The target is a YbjN domain-containing protein from Actinomyces graevenitzii, and the sequence used here may be one domain of it. The binder is a nanobody (VHH).

Target sequence: MSAQPQVNQERVKTWLENAGLEYTVDSAGIISVNFAVCTVVIGLQHDNFIWVRAVWKANLTCTDAALLQTYVNELNAKRFMPQLGIYGRNTDTPVLRAAVAGIIMEGMSDAQLDEFMDLAIAATEGALRELSTEHPELMGESE

Starting nanobody: EVQLVESGGGVVQPGGSLRLSCVASRITYNLRIMAWYRQTPGNQRDWLATIYFLGYTYYADSVKGRFTVSRDNAKNTVYLQMNSLRPEDTALYYCRDEGTGYWGQGTLVTVSS

A model of the two together, with the target as the first chain:
């Protein structure tokens, strides 16, 4: 059984820096990258998984969230990725997220990490870009 | 500091084509996420297309099938091929580095008969 180099937070930060992506890291070690329509958050879980979640910047009410649920279900049924989800539907601030995860138990080569990171960001951020053009009424001024 | 310069704008008849270029300079890293936007007077900038480093692309419905974004990483250049142009495509076109939020200065496209 062979393994590739471990995927750790420093390798992810280095990837982001080499890609010219500005990021912040919170006290829990969660990395955030700001985009026009979403914030992409990246984390590692127990050296087993890396997850990438884009949090849509749309201003959703509970009514908006309820109306969007059918659309989210339809997209999830027809796409391999990303997984869309609506969270906090019964709160004042529901959010829609797009997510991709990767298995890192055996590590990743540099080429594998490049491909995973680029795909995960493209899939999550790209899906929310498309959604934003379909629902411009839900988007505030984002910069 | 990224510096982005768009070029290739001009006047073209309806149904015509143009290719816009966006050259990035003053970078020490690989640009991974680049996008094109356009703006008409009195309106917000509208997103048109995004290209990621490995060639994934996304398009706004208004340009899908007519516009193609591409890149040449060796030249730090992103292109927007615009075909089947319509008068409503008349706008100032911008490229943007999506990772940092830096904008170019824009290049004007006018589609008129």
């Amino acid at each position: 059984m062979s393994a590739q180099p471990q995927v750790n937070q420093e390798r992810v930060k280095t990837w982001l820096e080499n890609a010219g992506l500005e990021y912040t890291v919170d006290s829990a070690g969660i990395i955030s990258v700001n985009f026009a329509v979403c914030t992409v958050v990246i984390g590692l879980q127990h050296d087993n998984f890396i997850w990438v979640r884009a949090v849509w910047k749309a201003n959703l009410t509970c009514t908006d969230a309820a109306l969007l649920q059918t659309y989210v279900n339809e997209l999830n049924a027809k796409r391999f990725m990303p997984q869309l989800g609506i969270y906090g539907r019964n709160t004042d601030t529901p959010v829609l997220r797009a997510a991709v995860a990767g298995i890192i138990m055996e590590g990743m080569s540099d080429a594998q990490l490049d491909e995973f990171m680029d795909l995960a960001i493209a899939a999550t951020e790209g899906a929310l870009r498309e959604l934003s053009t379909e629902h411009p009424e839900l988007m505030g001024e984002s910069e | 500091e990224v510096q982005l310069v768009e070029s290739g704008g001009g006047v073209v008849q309806p149904g015509g084509s143009l290719r816009l270029s966006c050259v990035a300079s003053r970078i020490t890293y690989n640009l991974r996420i680049m996008a094109w936007y356009r703006q008409t007077p009195g309106n917000q900038r509208d997103w048109l297309a995004t290209i990621y480093f490995l060639g994934y692309t996304y398009y706004a419905d208004s340009v899908k099938g007519r516009f193609t974004v591409s890149r040449d990483n060796a030249k730090n250049t992103v292109y927007l091929q615009m075909n089947s142009l319509r008068p409503e495509d008349t706008a100032l076109y911008y490229c943007r580095d999506e990772g940092t939020g830096y904008w170019g200065q824009g290049t004007l496209v006018t589609v008129s008969s």

The target site is mostly helical, comprising W15, N18 and A19 and a long stretch from D114 to E134, where acidic side chains lie alongside small and nonpolar residues and the basic R129. Loop residues G20 to E22 and A36, with strand residues N34 and F35, complete it.

Numbering is sequential along each chain and follows no antibody scheme. Each design mutates the incumbent, the best design so far, and is compared with it. All structures and binding effects are computed and would need confirming by experiment.

## Design 1: R32N

The R32N variant is predicted to bind the target far less tightly than the incumbent. In CDR1, R32 lies against target W15 and A19 and forms a salt bridge with D114. With asparagine, the complex cannot be modelled reliably. The shorter, neutral side chain may lack the reach or charge that this position needs. R32 stays.

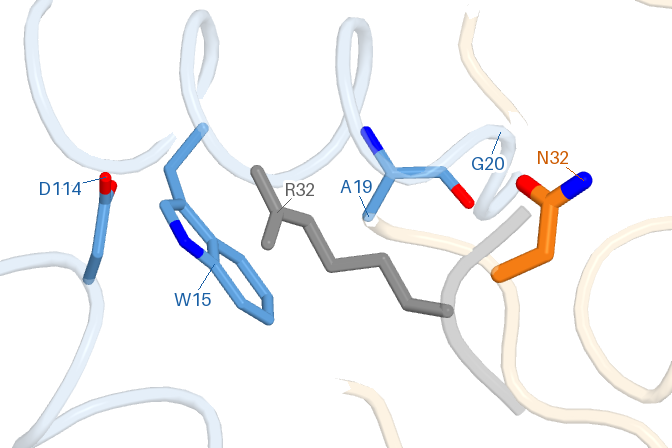
R32N near target W15, A19 and D114, with the old side chain in gray, the new one in orange and target residues in blue. These views use one predicted model apiece and draw its polar contacts as dashes; the description keeps to bonds found in a majority of the models.

## Design 2: Y29F

For Y29F, predicted binding is about steady. CDR1 residue Y29 rests on target A19 and G20, whereas phenylalanine, lacking the hydroxyl, makes no consistent contact. Binder R32 also gains target G20 while losing W15 and the D114 salt bridge. Neither that bridge nor the tyrosine contacts appear essential. The starting design remains the incumbent.

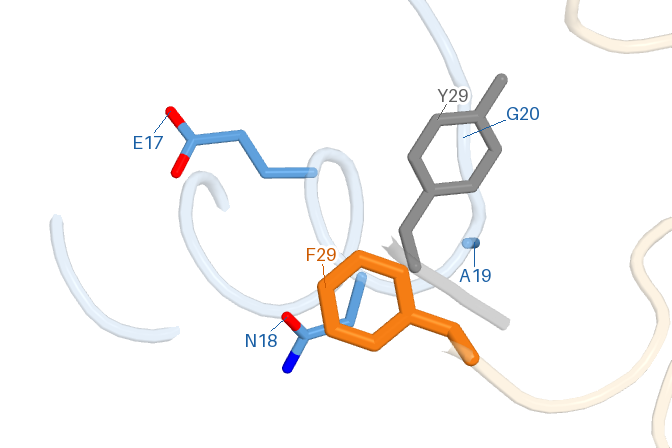
Y29F beside target N18, A19 and G20.

## Design 3: Y52L

Y52L is computed to be strongly affinity-reducing. In CDR2, Y52 covers target I121 and A122 and hydrogen-bonds to E125 and the G126 backbone. The leucine variant yields no dependable bound structure. Leucine is nonpolar but has neither ring nor hydroxyl, so it probably cannot serve both the nonpolar and polar parts of this patch. Y52 is retained.

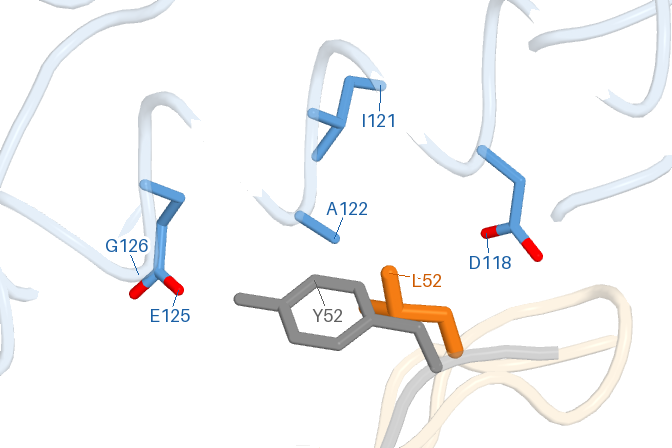
Y52L with target I121, A122, E125 and G126.

## Design 4: Y58N

The modelled complex with Y58N is tighter than the incumbent's. CDR2 residue Y58 lies across target A122, G126 and E130 and hydrogen-bonds to the A122 backbone. Asparagine keeps that bond without the packing, suggesting that a compact polar group fits this helix more comfortably than a ring.

Elsewhere, binder R32 gains a hydrogen bond to the target N18 backbone and leaves W15. Binder F53 picks up target N18 and A19, while binder Y29 loses its contacts. These shifts may also contribute. Y58N becomes the incumbent.

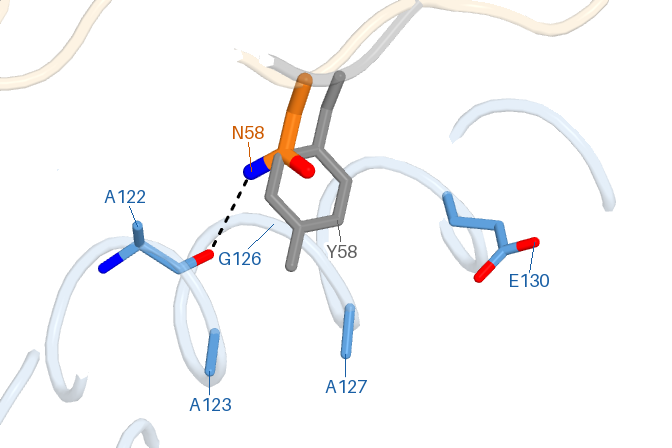
Y58N facing target A122, G126 and E130.

## Design 5: N58Y/T100K

For N58Y/T100K, expected binding is much lower. The restored tyrosine keeps the hydrogen bond to target A122 and again meets G126 and E130. In CDR3, T100 only grazes target G20 and E22, and its lysine replacement settles against G20 without forming a salt bridge. Binder R32 loses its bond to target N18.

Undoing Y58N plausibly accounts for some of the loss, but the pair does not reveal the lysine's own effect. Neither mutation is kept.

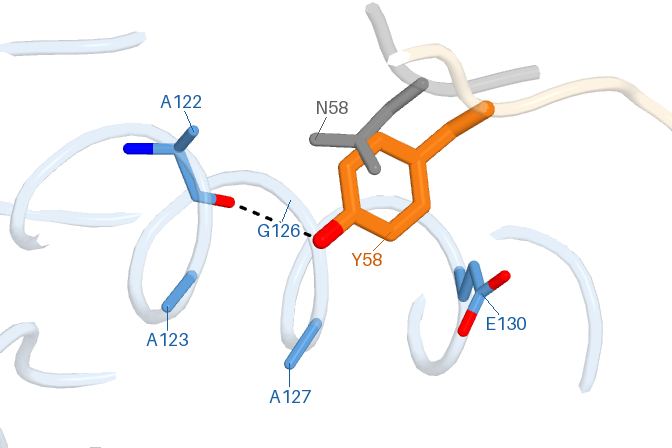
N58Y, one mutation of the pair, near target A122, G126 and E130.

## Design 6: R32K

R32K is predicted to be roughly affinity-neutral. Lysine preserves this CDR1 position's contact with target A19 but drops the hydrogen bond to the N18 backbone. Taken with R32N, this suggests that a long, positively charged side chain matters more than any particular bond made by arginine. The incumbent keeps R32.

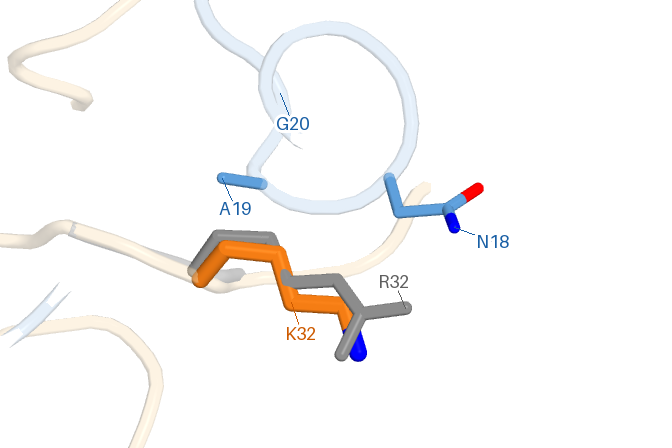
R32K next to target N18, A19 and G20.

## Design 7: N58G/R96L

The N58G/R96L variant is computed to bind much less tightly than the incumbent. N58 in CDR2 hydrogen-bonds to the target A122 backbone, while R96 in CDR3 sits near the similarly charged target R129. Leucine would remove that repulsion, yet no credible binding arrangement emerges. Glycine may loosen CDR2, or R96 may support the nanobody's own structure, and the two effects cannot be separated. Both mutations are dropped.

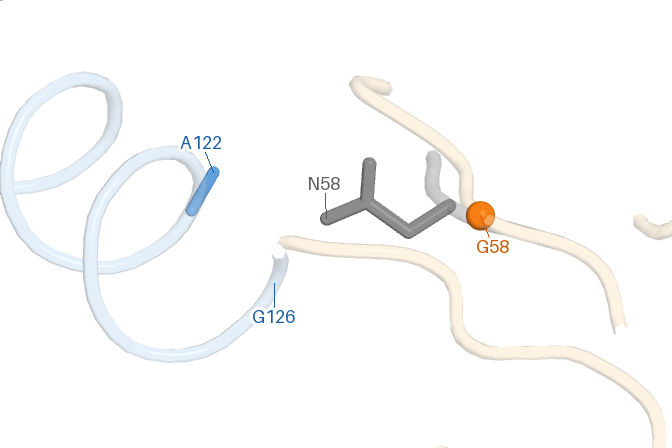
N58G, one mutation of the pair, with target A122 and G126.

## Design 8: G99A

For G99A, modelled binding is far lower. CDR3 residue G99 only brushes the target loop at G20, L21 and E22, and the alanine variant cannot be placed on the target with confidence. Such light contacts do not explain the loss. Glycine may permit a backbone shape or close approach that a methyl group prevents. G99 stays.

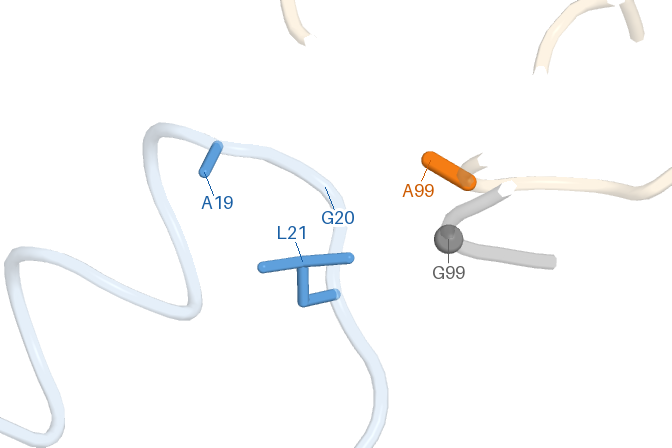
G99A beside target A19, G20 and L21.

## Design 9: L54R/G99S

The prediction for L54R/G99S is strongly affinity-reducing. In CDR2, L54 lies along target D114, E115 and D118, with its backbone hydrogen-bonded to D118. Arginine looks complementary to these acids, but the variant gives no trustworthy complex to inspect. Given the G99A result, replacing the CDR3 glycine beside the target loop could be enough to cause the loss, so L54R alone remains untested. The incumbent is unchanged.

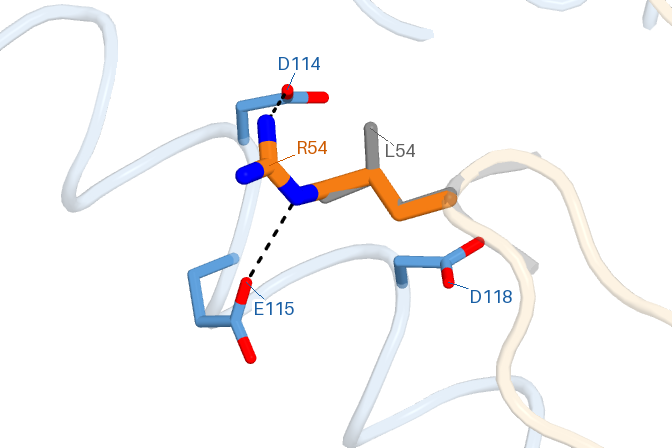
L54R, one mutation of the pair, against target D114, E115 and D118.

## Design 10: F53I

The F53I variant is expected to bind more tightly than the incumbent. CDR2 residue F53 contacts target W15, N18 and A19, and its backbone hydrogen-bonds to D118. Isoleucine retains that bond and the A19 contact, and now also packs against D118. A smaller, branched side chain may sit better between these helical segments.

Binder I33 gains contact with target F35, while binder R32 releases target N18 and A19. The incumbent is now F53I/Y58N.

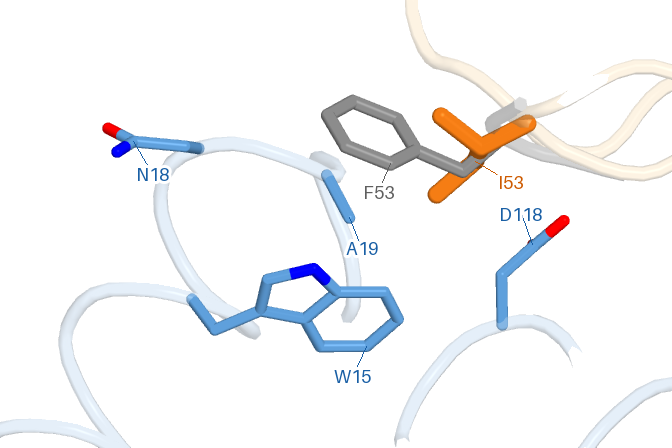
F53I among target W15, N18, A19 and D118.

## Design 11: G99A

For G99A on this new incumbent, predicted binding is again much lower. This time there is a structure to examine: alanine presses against target L21, which glycine only skimmed, and the neighboring binder residue E98 loses contact with target F35. The added methyl may disturb how CDR3 lies, consistent with both earlier designs that replace this glycine. G99 is retained.

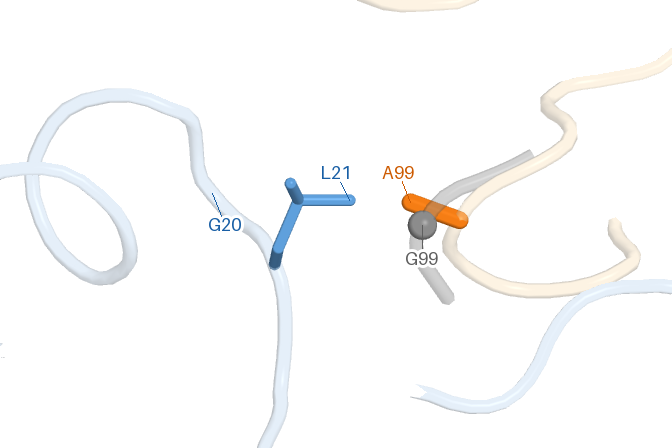
G99A with target G20 and L21.

## Design 12: N30S/N58Y

N30S/N58Y is modelled as affinity-reducing. Position 30 in CDR1 has no lasting target contact as either residue. N58, here modelled with a hydrogen bond to the target G126 backbone, gives way to a tyrosine that bonds to the A122 backbone and covers A122, G126 and E130.

Binder K64 gains a salt bridge with target E130, but binder Y56 loses its hydrogen bond to target E115. Design 4 makes the tyrosine the likelier cause of the decline. The pair is not adopted.

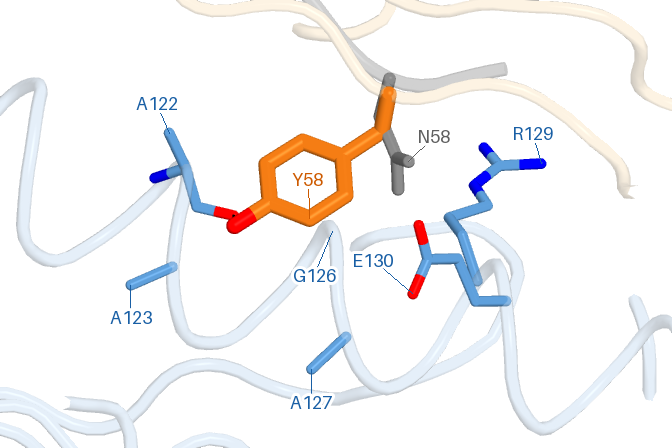
N58Y, one mutation of the pair, alongside target A122, G126, R129 and E130.

## Design 13: N30S/T100K

The computed complex with N30S/T100K is tighter than the incumbent's. S30, like N30, makes no stable target contact. In CDR3, K100 turns threonine's glancing approach into packing and a salt bridge with target E22. Framework K64 also pairs with target E130, while binder I33 and E98 lose target F35.

The E22 bridge, absent in design 5, is a plausible source of the gain, although neither mutation is tested alone. Both carry forward, making the incumbent N30S/F53I/Y58N/T100K.

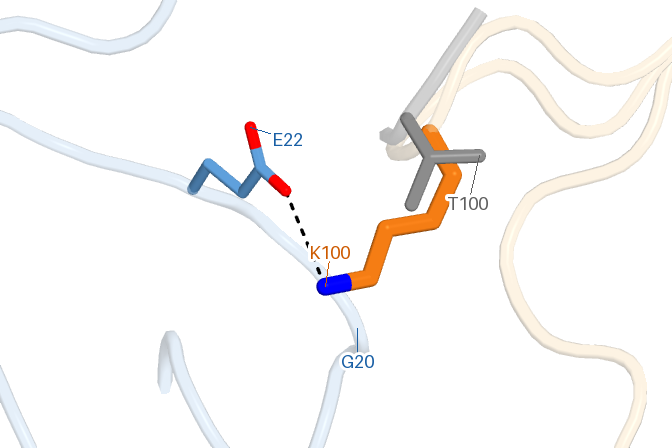
T100K, one mutation of the pair, near target G20 and E22.

## Design 14: N58Y

For N58Y alone, expected binding is lower. N58 hydrogen-bonds to the target A122 backbone and touches G126. Tyrosine spreads over A122, G126 and E130 without that bond, and binder L54 and Y56 lose packing against target D114 and E115, respectively. Tyrosine also fares worse in models where it makes the A122 bond, so its bulk is the more consistent explanation. N58 stays.

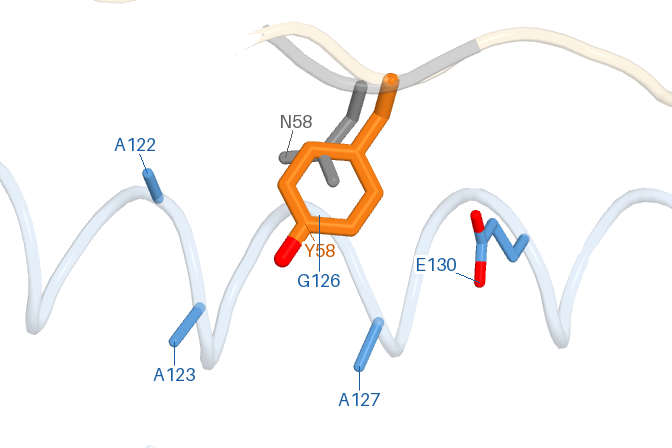
N58Y over target A122, G126 and E130.

## Design 15: N58F

N58F is predicted to be affinity-reducing. Phenylalanine likewise trades the hydrogen bond for contact with target A122, G126 and E130. Binder I53 loses its packing against target D118, and binder L54 leaves target D114. Since rings with and without a hydroxyl both fall short, the ring itself probably unsettles the rest of CDR2. The incumbent stands.

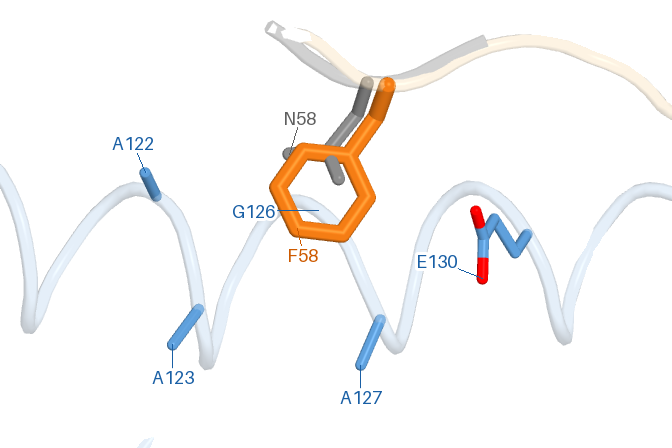
N58F facing target A122, G126 and E130.

## Design 16: Y52W

The Y52W variant is modelled to bind less tightly than the incumbent. Tryptophan keeps the CDR2 contacts with target I121 and A122 and adds packing against F35 and E125, but loses tyrosine's hydrogen bond to E125. Binder N58 also loses its bond to target A122. Together with Y52L, this suggests that tyrosine's size and hydroxyl suit the position better than extra nonpolar surface does. Y52 is kept.

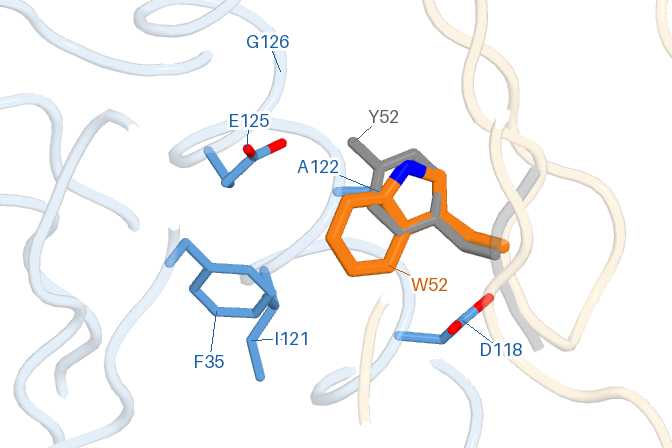
Y52W among target F35, I121, A122 and E125.

## Design 17: N58V/E98W

For N58V/E98W, computed binding is far lower. N58 hydrogen-bonds to target A122, and E98 in CDR3 forms a salt bridge with target R129 despite lying near the target's acidic E125. The variant has no reliably modelled interface. Valine cannot make a side-chain hydrogen bond, and tryptophan replaces charge with bulk, so either or both could be responsible. Neither is adopted.

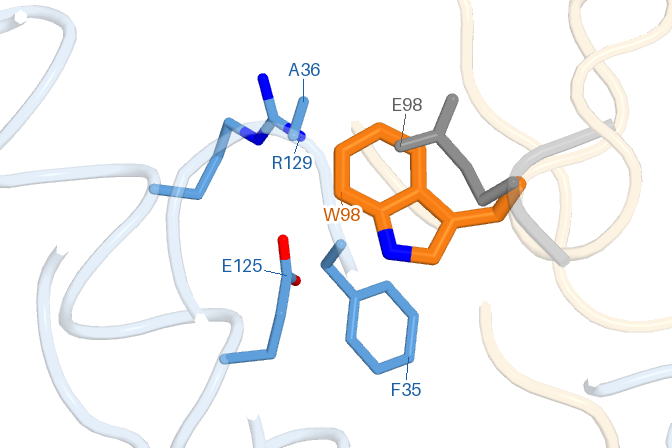
E98W, one mutation of the pair, near target F35, A36, E125 and R129.

## The overall best design and what the target favors

Design 13, carrying N30S/F53I/Y58N/T100K, is the best overall. It is predicted to bind far better than the starting nanobody, and its interface is modelled with confidence.

Final nanobody: EVQLVESGGGVVQPGGSLRLSCVASRITYSLRIMAWYRQTPGNQRDWLATIYILGYTNYADSVKGRFTVSRDNAKNTVYLQMNSLRPEDTALYYCRDEGKGYWGQGTLVTVSS

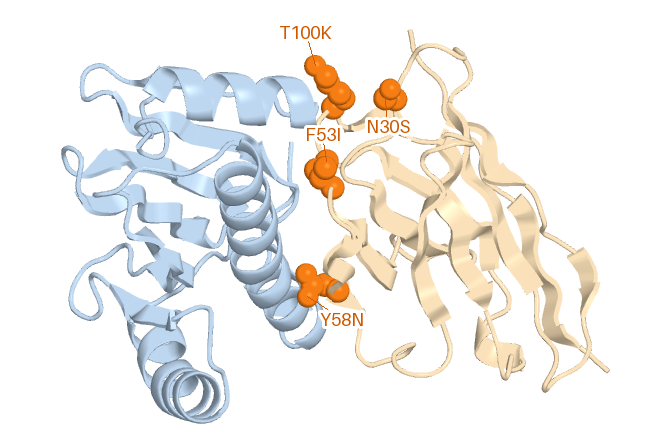
The final complex, with the target in pale blue, the binder in pale orange and side chains that differ from the start as orange spheres.

The predictions favor an interface centered on CDR2, lying along the target helix from D114 to G126. Binder position 52 prefers tyrosine, which combines packing on target I121 and A122 with a hydrogen bond to E125. Position 53 does better with isoleucine than phenylalanine between target A19 and D118, and position 58 favors a compact asparagine that bonds to the helix backbone. Binder L54 and Y56 cover the region around target E115 and D118, while binder Y37, W47 and E98 engage target R129, though none of these is tested individually.

Around that core, the models favor a long, basic side chain at binder position 32 and glycine at 99. Lysines at binder positions 100 and 64 complement target E22 and E130, with the caveat that the gain with K100 is seen only alongside S30. The changes to avoid on these predictions are aromatic rings at 58, leucine or tryptophan at 52, asparagine at 32 and even a small side chain at 99. N58G/R96L, L54R/G99S and N58V/E98W are disfavored as pairs. At 52, 58 and 99, larger residues add packing yet lower predicted affinity, which suggests that this site rewards a close fit more than added bulk.